The starting design is a nanobody against an ASCH domain-containing protein from Candidatus Kentron sp. LFY.

Target sequence: MRRISCHKTIDQVEIGTKTVTRRNGWKHARPGDLLLIVDKIRTRERVRGLAIVRVVKVTREPLLAITDEEVAREGFAGKSTEWFITMFTRDFVCTRDDMVTRVEWRYLWRSGKRKYEAKRVARRIGQFFEASTLQSMA

Starting nanobody: QVQLVESGGGLVQAGDSLRLSCAASGRDLSGFGMGWFRQAPGKERERVASISPDGVDIDYADSVKGRFTISRDNAKRTLYLQMNTLKPEDTAVYYCAARPGNSSFYWGQGTQVTVSS

Modelled complex:
């Protein structure tokens, strides 16, 4: 199961209010993909499994096309589009005109406030949803 | 105000690995994202990978995902790119970059990576 980090929006993932994410890569993500949302990638520290999601829509768009509603869906309710664009371009070394991949998902499982190890979530809970994906494809 | 110096490039064979380093000096960049870009002859400079200030949020170009690994050590002021399973298509000048605040990009001088078949 592919992992995706939502380090800045852990709380919004836990309560399920984050439903989209923008990335410079992920061009080959597809509707139906199963993702494990984690708090971080590539650390010696314990990695939390926050949620399991199914991708429902993948589009490409300029970063600057983001709207206030979409900023809230990114998990930054109350922040402006200019705040989001500034944060994104600073953190990912890009410009506002860059094309980004917008990944939209629905939640299948959420950790809530409890702390689960990502490997355990993938093994014990992710297998259930991977089996359902194979059945729906057949 | 910021100086970025790449090292670790060279001539290698397809399938080999290389590790690039980027030493940052001057302004402290621990609060800003950093990235690797590359430019092959006759092509536009393209993003390879980027990493957030705390090292947690990472983005890769699809062409390198699974083969390349970006990392940073803020205490050493160094950015890394581990390049595994190199292909001739990876031949390019590789640049370290940062964009602190809303300023222009800071670029290193580049390091040549050449992958022969």
């Amino acid at each position: 199961m592919r992992r995706i980090s939502c380090h800045k929006t852990i709380d919004q993932v836990e309560i399920g209010t984050k439903t989209v994410t923008r990335r410079n890569g992920w061009k080959h993500a597809r509707p139906g993909d199963l993702l494990l949302i984690v708090d971080k990638i590539r650390t010696r520290e314990r990695v939390r499994g926050l949620a399991i999601v199914r991708v429902v829509k993948v589009t490409r768009e300029p970063l600057l096309a983001i709207t206030d509603e979409e900023v809230a869906r990114e998990g930054f309710a109350g922040k402006s589009t200019e705040w989001f664009i500034t944060m994104f371009t600073r953190d990912f070394v890009c410009t506002r005109d860059d094309m980004v991949t917008r990944v939209e998902w629905r939640y299948l499982w959420r950790s809530g406030k409890r702390k689960y190890e990502a490997k355990r979530v993938a093994r014990r809970i992710g297998q259930f949803f991977e089996a359902s994906t194979l059945q729906s494809m057949a | 105000q910021v100086q970025l110096v790449e090292s670790g490039g060279g001539l290698v064979q397809a399938g080999d690995s290389l590790r690039l380093s980027c030493a940052a000096s001057g302004r402290d960049l621990s609060g800003f994202g950093m990235g690797w870009f590359r430019q092959a002859p006759g092509k536009e400079r393209e993003r390879v990978a980027s990493i957030s200030p705390d090292g947690v949020d990472i983005d890769y170009a699809d062409s390198v995902k699974g083969r390349f690994t970006i990392s940073r050590d803020n205490a050493k002021r160094t950015l890394y790119l581990q390049m595994n399973t190199l292909k001739p298509e990876d031949t390019a000048v590789y640049y370290c970059a940062a964009r602190p605040g809303n300023s222009s990009f800071y670029w290193g001088q580049g390091t040549q990576v050449t992958v022969s078949s």

Numbering runs sequentially along each chain, not by an antibody scheme. All structures and outcomes here come from computation, not experiment.

The binder sits against a target helix carrying R90, D91 and F92, and the following loop, V93 to T95. CDR1 meets R90, CDR2 covers D91 and F92, and CDR3 and the framework meet the loop. Each variant is built on and compared with the reference, the best design so far.

## Positions 55 and 98

Binder G55 has no steady contact, and A98 grazes target V93. What is the predicted verdict on G55R/A98G?

Weaker binding. No reliable pose emerges, so neither change can be singled out.

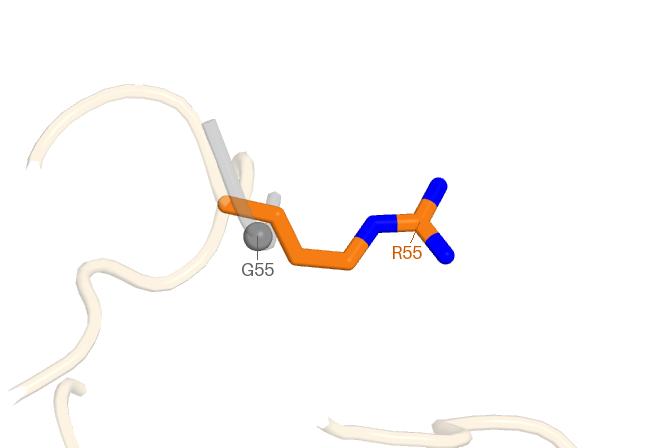
G55R, overlaid on the earlier pose with no target residue near enough to draw; close-ups show old side chains gray, new ones orange and target residues blue. Dashes in these pictures mark polar contacts in a single prediction; the text counts only contacts that most of the models share.

## Position 98

Binder A98, in CDR3, only brushes target V93. What is the computed outcome of A98I alone?

An improvement, and it becomes the reference. I98 still only brushes V93. Binder R99 gains packing on target T95, while binder D57 loses its salt bridge to target K8 and binder D59 loses some contacts. This does not clearly explain the gain, though the branched side chain may steady CDR3.

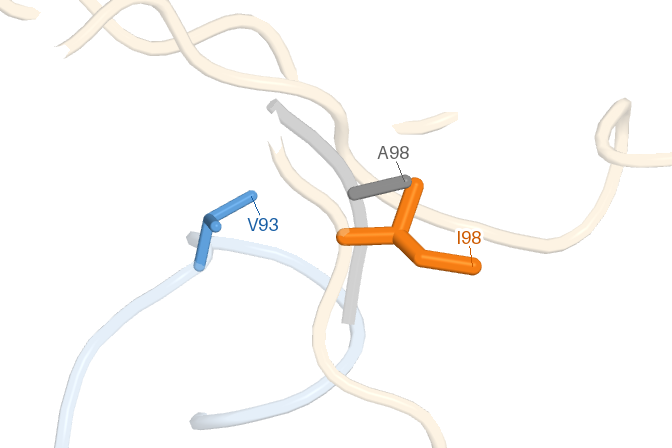
A98I beside target V93.

## Positions 32, 55 and 57

Binder F32 rests on target R90, G55 is free, and D57 lies against target F92. Is F32H/G55D/D57E predicted to make the binder less sticky?

Yes, less sticky. E57 keeps F92 and forms a salt bridge with target R23, and D55 skims target I41 and R42. But H32 leaves R90, and binder G33 loses its backbone hydrogen bond there. A loosened CDR1 may outweigh the new charge pair.

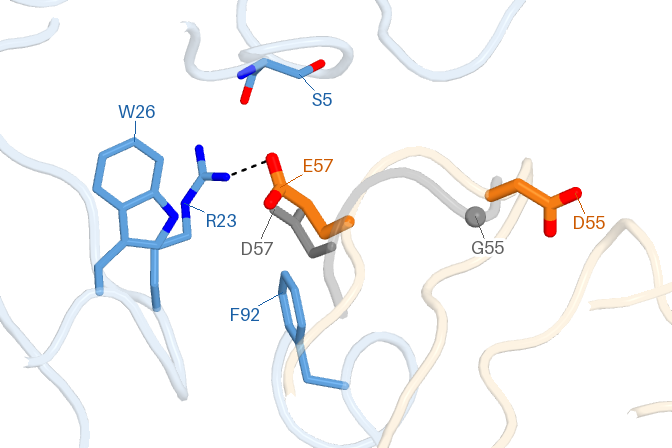
D57E and G55D with target S5, R23, W26 and F92.

## Position 52

Binder S52, in CDR2, just reaches target D91. How does S52Y affect modelled binding?

There is no real change, and the reference stays. The ring packs on target S5, D91 and F92, and neighbouring aspartates gain hydrogen bonds. However, binder D57, D59 and R99 lose packing on target F92, N24 and T95, respectively, so gains and losses seem to cancel.

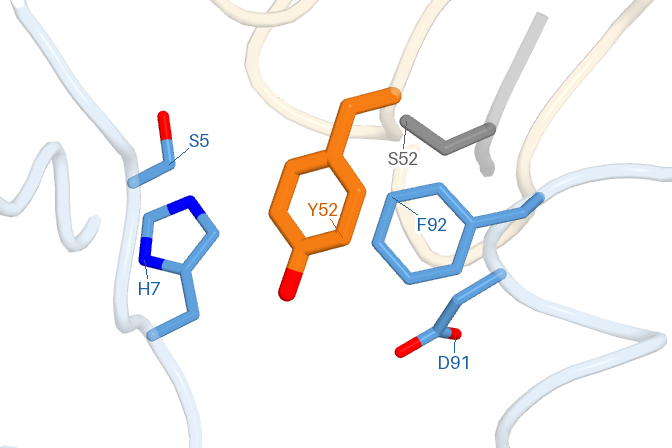
S52Y with target S5, H7, D91 and F92.

## Positions 32 and 105

Binder F32 leans on target R90, and F105 covers target V93, C94 and T95. What is the predicted outcome of F32Y/F105N?

A large reduction. Y32 makes no steady contact, and N105 only grazes V93. Small, polar asparagine probably cannot replace a ring's broad surface, although either loss could matter.

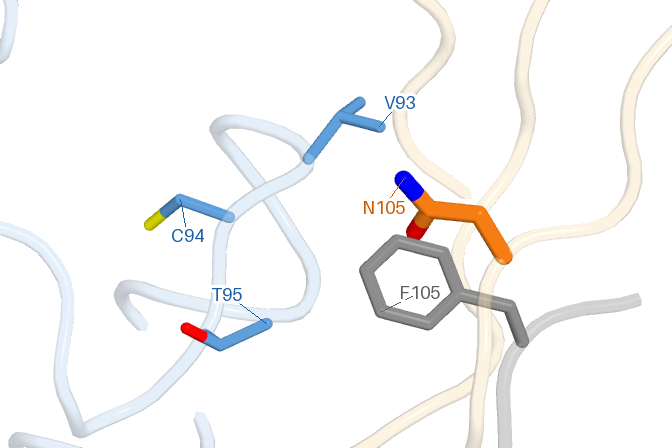
F105N with target V93, C94 and T95.

## Positions 33, 53 and 54

Binder G33 bonds backbone to backbone with target R90, P53 packs on target D91, and D54 hydrogen-bonds to target H7. Does G33Q/P53R/D54N lower predicted affinity?

Yes, sharply, and the pose becomes uncertain. Long side chains replacing glycine and proline may crowd the target helix.

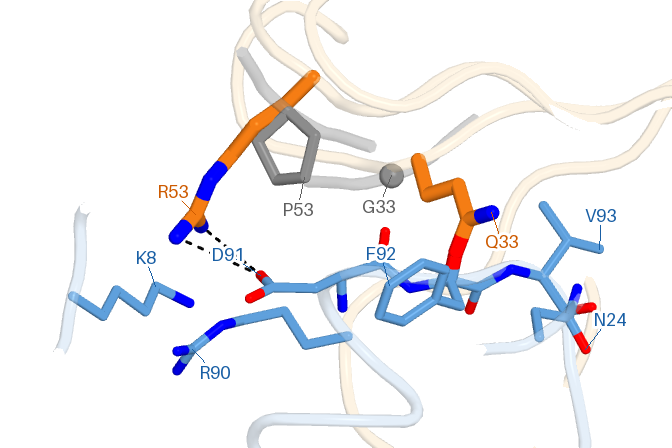
G33Q and P53R with target K8, N24 and R90 to V93.

## Positions 54, 58 and 98

Binder D54 bonds to target H7, while I58 and I98 lightly touch target R42 and V93. What is the computed verdict on D54S/I58T/I98A?

Much weaker binding, with no dependable pose. Undoing the helpful A98I probably contributes, and serine may be too short to replace aspartate's bond.

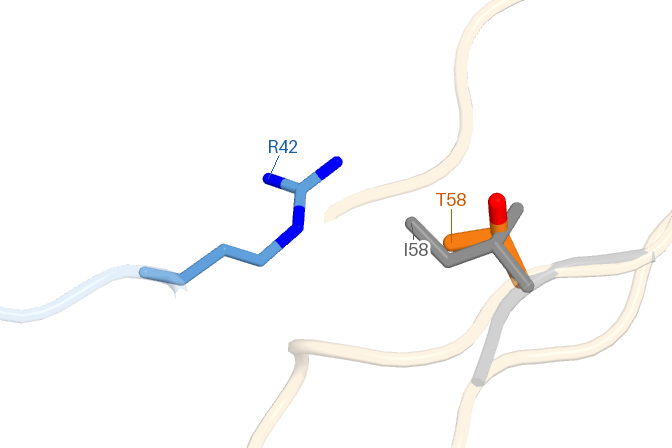
I58T, overlaid on the earlier pose, near target R42.

## Positions 32 and 53

Binder F32 and P53 sit against target R90 and D91. What outcome is predicted for F32G/P53Y?

A steep drop, without a trustworthy pose. Glycine removes the ring from R90, while tyrosine replaces a compact, rigid residue with a bulky one. Either could disturb the fit.

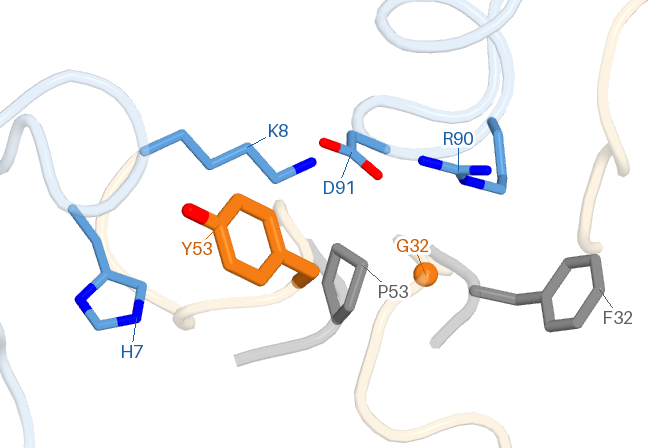
P53Y and F32G with target H7, K8, R90 and D91.

## Positions 57, 101 and 105

Binder D57 contacts target F92, G101 skims target T86, and F105 lies across target V93 to T95. Is D57S/G101D/F105V expected to loosen binding?

Yes, greatly, and no clear pose remains. As with asparagine, valine at 105 removes the ring, a plausible but unisolated cause.

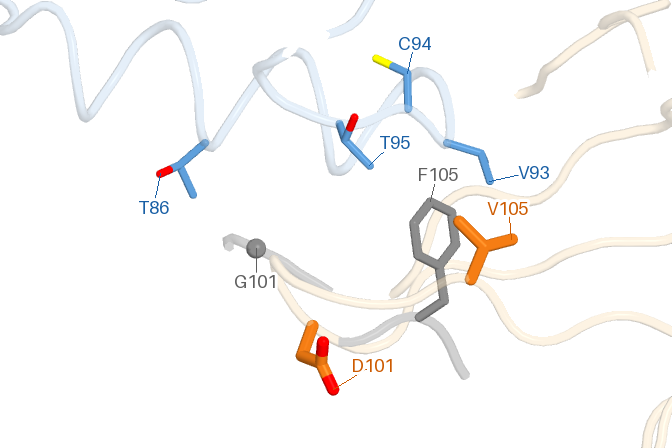
F105V and G101D with target T86, V93, C94 and T95.

## Positions 31, 52 and 53

Binder G31 brushes target R90, S52 brushes target D91, and P53 packs on D91. What is the modelled verdict on G31R/S52Q/P53L?

Far weaker binding, with no settled pose. Position 52 has already accepted a large side chain, so suspicion falls more on losing proline or placing arginine near the like-charged R90.

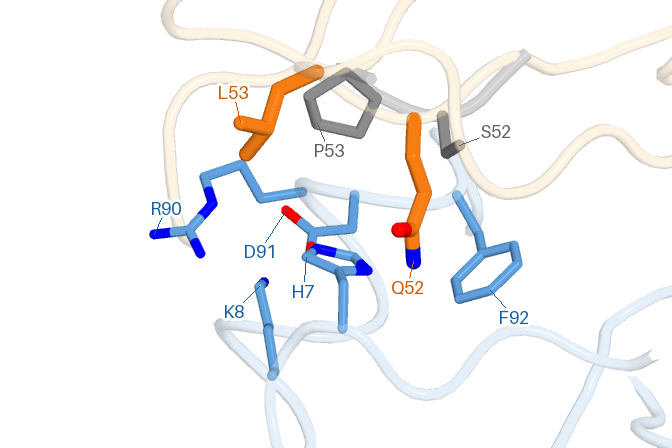
S52Q and P53L with target H7, K8, R90, D91 and F92.

## Positions 31 and 58

Binder G31 and I58 make only glancing contact with target R90 and R42. What is the predicted outcome of G31N/I58T?

An improvement, and both changes join the reference. N31 makes a backbone-mediated hydrogen bond with R90, while T58 has no steady contact. Binder S50 gains a hydrogen bond to target N24, and binder V56 and D59 gain packing on target S5 and G25. CDR1 and CDR2 may seat better, but the credit cannot be divided.

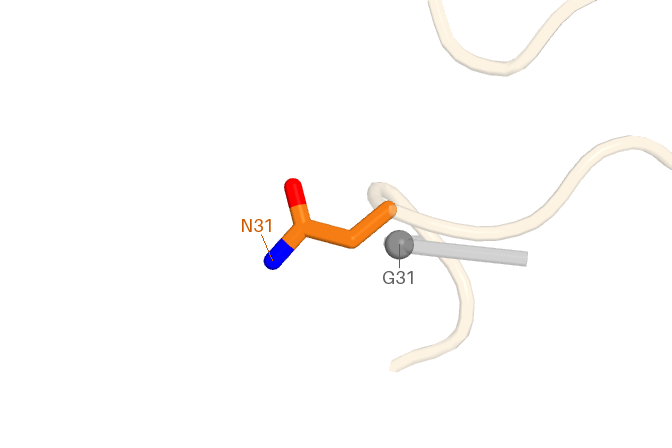
G31N, with no target residue near enough to draw.

## Positions 53, 97 and 102

Binder P53 rests on target D91, A97 grazes target V93, and N102 packs against and hydrogen-bonds to target T86. Is P53Y/A97F/N102T predicted to be less sticky?

Yes, much less, and its pose is unresolved. Every replacement of P53 has fared this badly, suggesting that proline shapes CDR2, though each came with other changes.

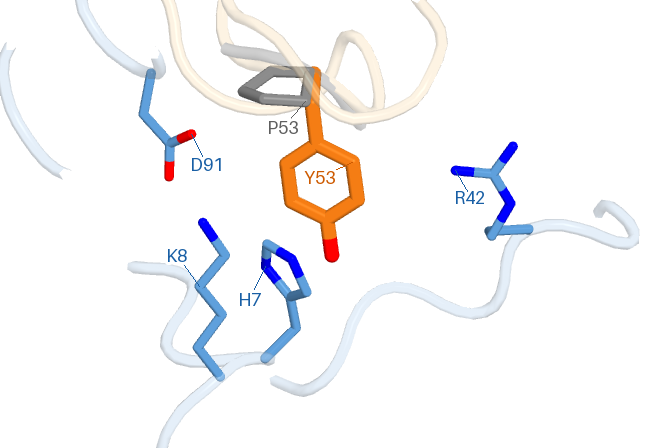
P53Y, overlaid on the earlier pose, with target H7, K8, R42 and D91.

## Positions 33, 98 and 101

Binder G33 bonds to the backbone of target R90, I98 brushes target V93, and G101 skims target T86 and T89. What is the computed verdict on G33L/I98L/G101N?

Much weaker binding, with no convincing pose. Both glycines have now been replaced in repeated poor variants, so these sites may lack room for side chains.

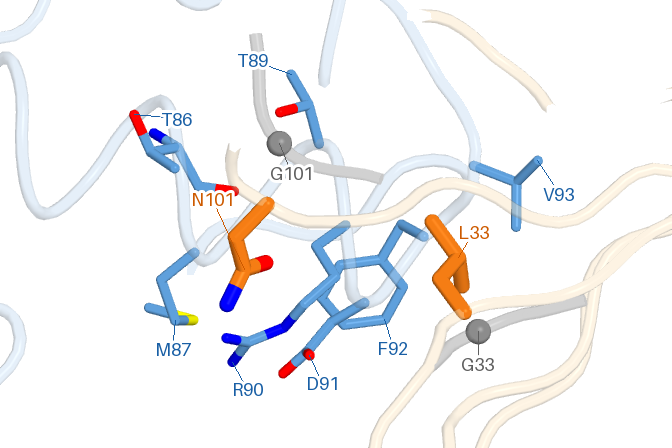
G33L and G101N, overlaid on the earlier pose, with target T86, M87 and T89 to V93.

## Positions 56, 99 and 105

Binder V56 packs on target S5 and K40. Binder R99 lies on target T89 and T95 and bonds to the C94 backbone, while F105 covers target V93 to T95. What outcome is predicted for V56M/R99K/F105Y?

A large improvement, and all the changes are kept. M56 retains valine's partners, and K99 packs on T89 and C94 without arginine's hydrogen bond. Y105 packs on V93 and T95 and hydrogen-bonds to the V93 backbone, and binder S50 also gains packing on V93. Keeping a ring while adding a hydroxyl plausibly suits this loop, although no variant isolates it.

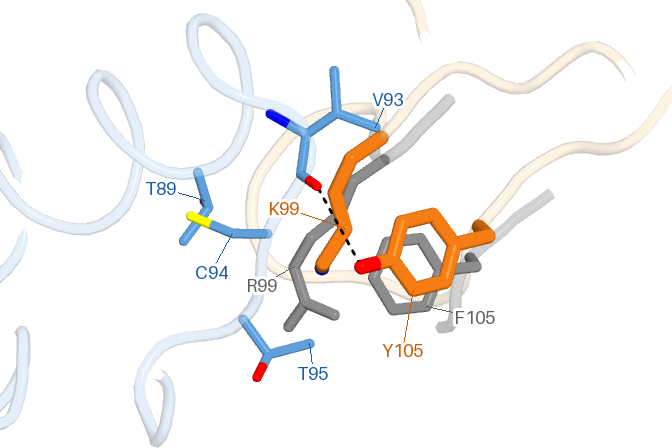
R99K and F105Y with target T89, V93, C94 and T95.

## Position 35

Binder G35, in CDR1, barely reaches target V93. Does G35Y weaken predicted binding?

Yes, severely, leaving no reliable pose, so the reference stands. This lone change suggests that a large ring obstructs the space where V93 sits.

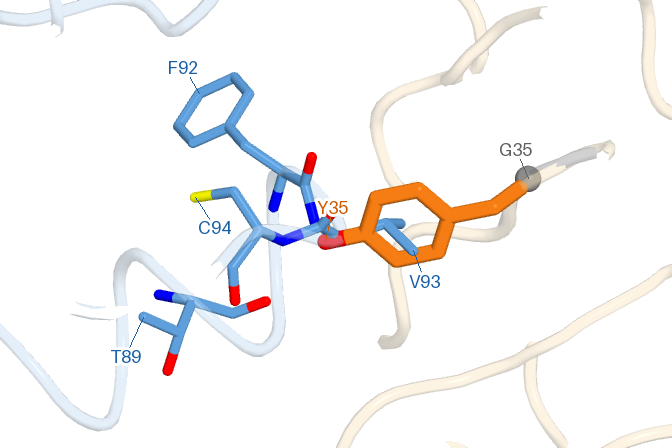
G35Y, overlaid on the earlier pose, with target T89, F92, V93 and C94.

## The resulting design

The best design overall carries G31N/V56M/I58T/A98I/R99K/F105Y. It is predicted to bind far better than the start, with a confidently modelled interface.

Final nanobody: QVQLVESGGGLVQAGDSLRLSCAASGRDLSNFGMGWFRQAPGKERERVASISPDGMDTDYADSVKGRFTISRDNAKRTLYLQMNTLKPEDTAVYYCAIKPGNSSYYWGQGTQVTVSS

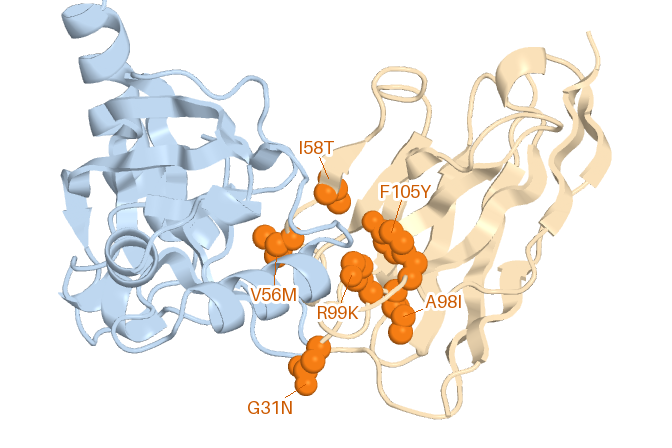
The final complex, with the target pale blue, the binder pale orange and changed side chains as orange spheres.

## What this target wants

The predictions favor a close fit along target T89 to T95. Target R90 is held by binder N31, the F32 ring and the G33 backbone, and target D91 by compact P53. Target V93 is surrounded by binder F37, R47, S50 and an aromatic residue at 105, with tyrosine also bonding to its backbone. Branched I98 supports predicted binding despite little contact, and the long K99 side chain lies along target T89 and C94.

In CDR2, the favored design uses acidic D54 and D57 to meet target S5, R23 and W26, with hydrophobic M56 against target S5 and K40.

The predictions argue against bulk at binder G35 and, less directly because the changes came in groups, against replacing F32, G33, P53 or G101 or removing the ring at 105.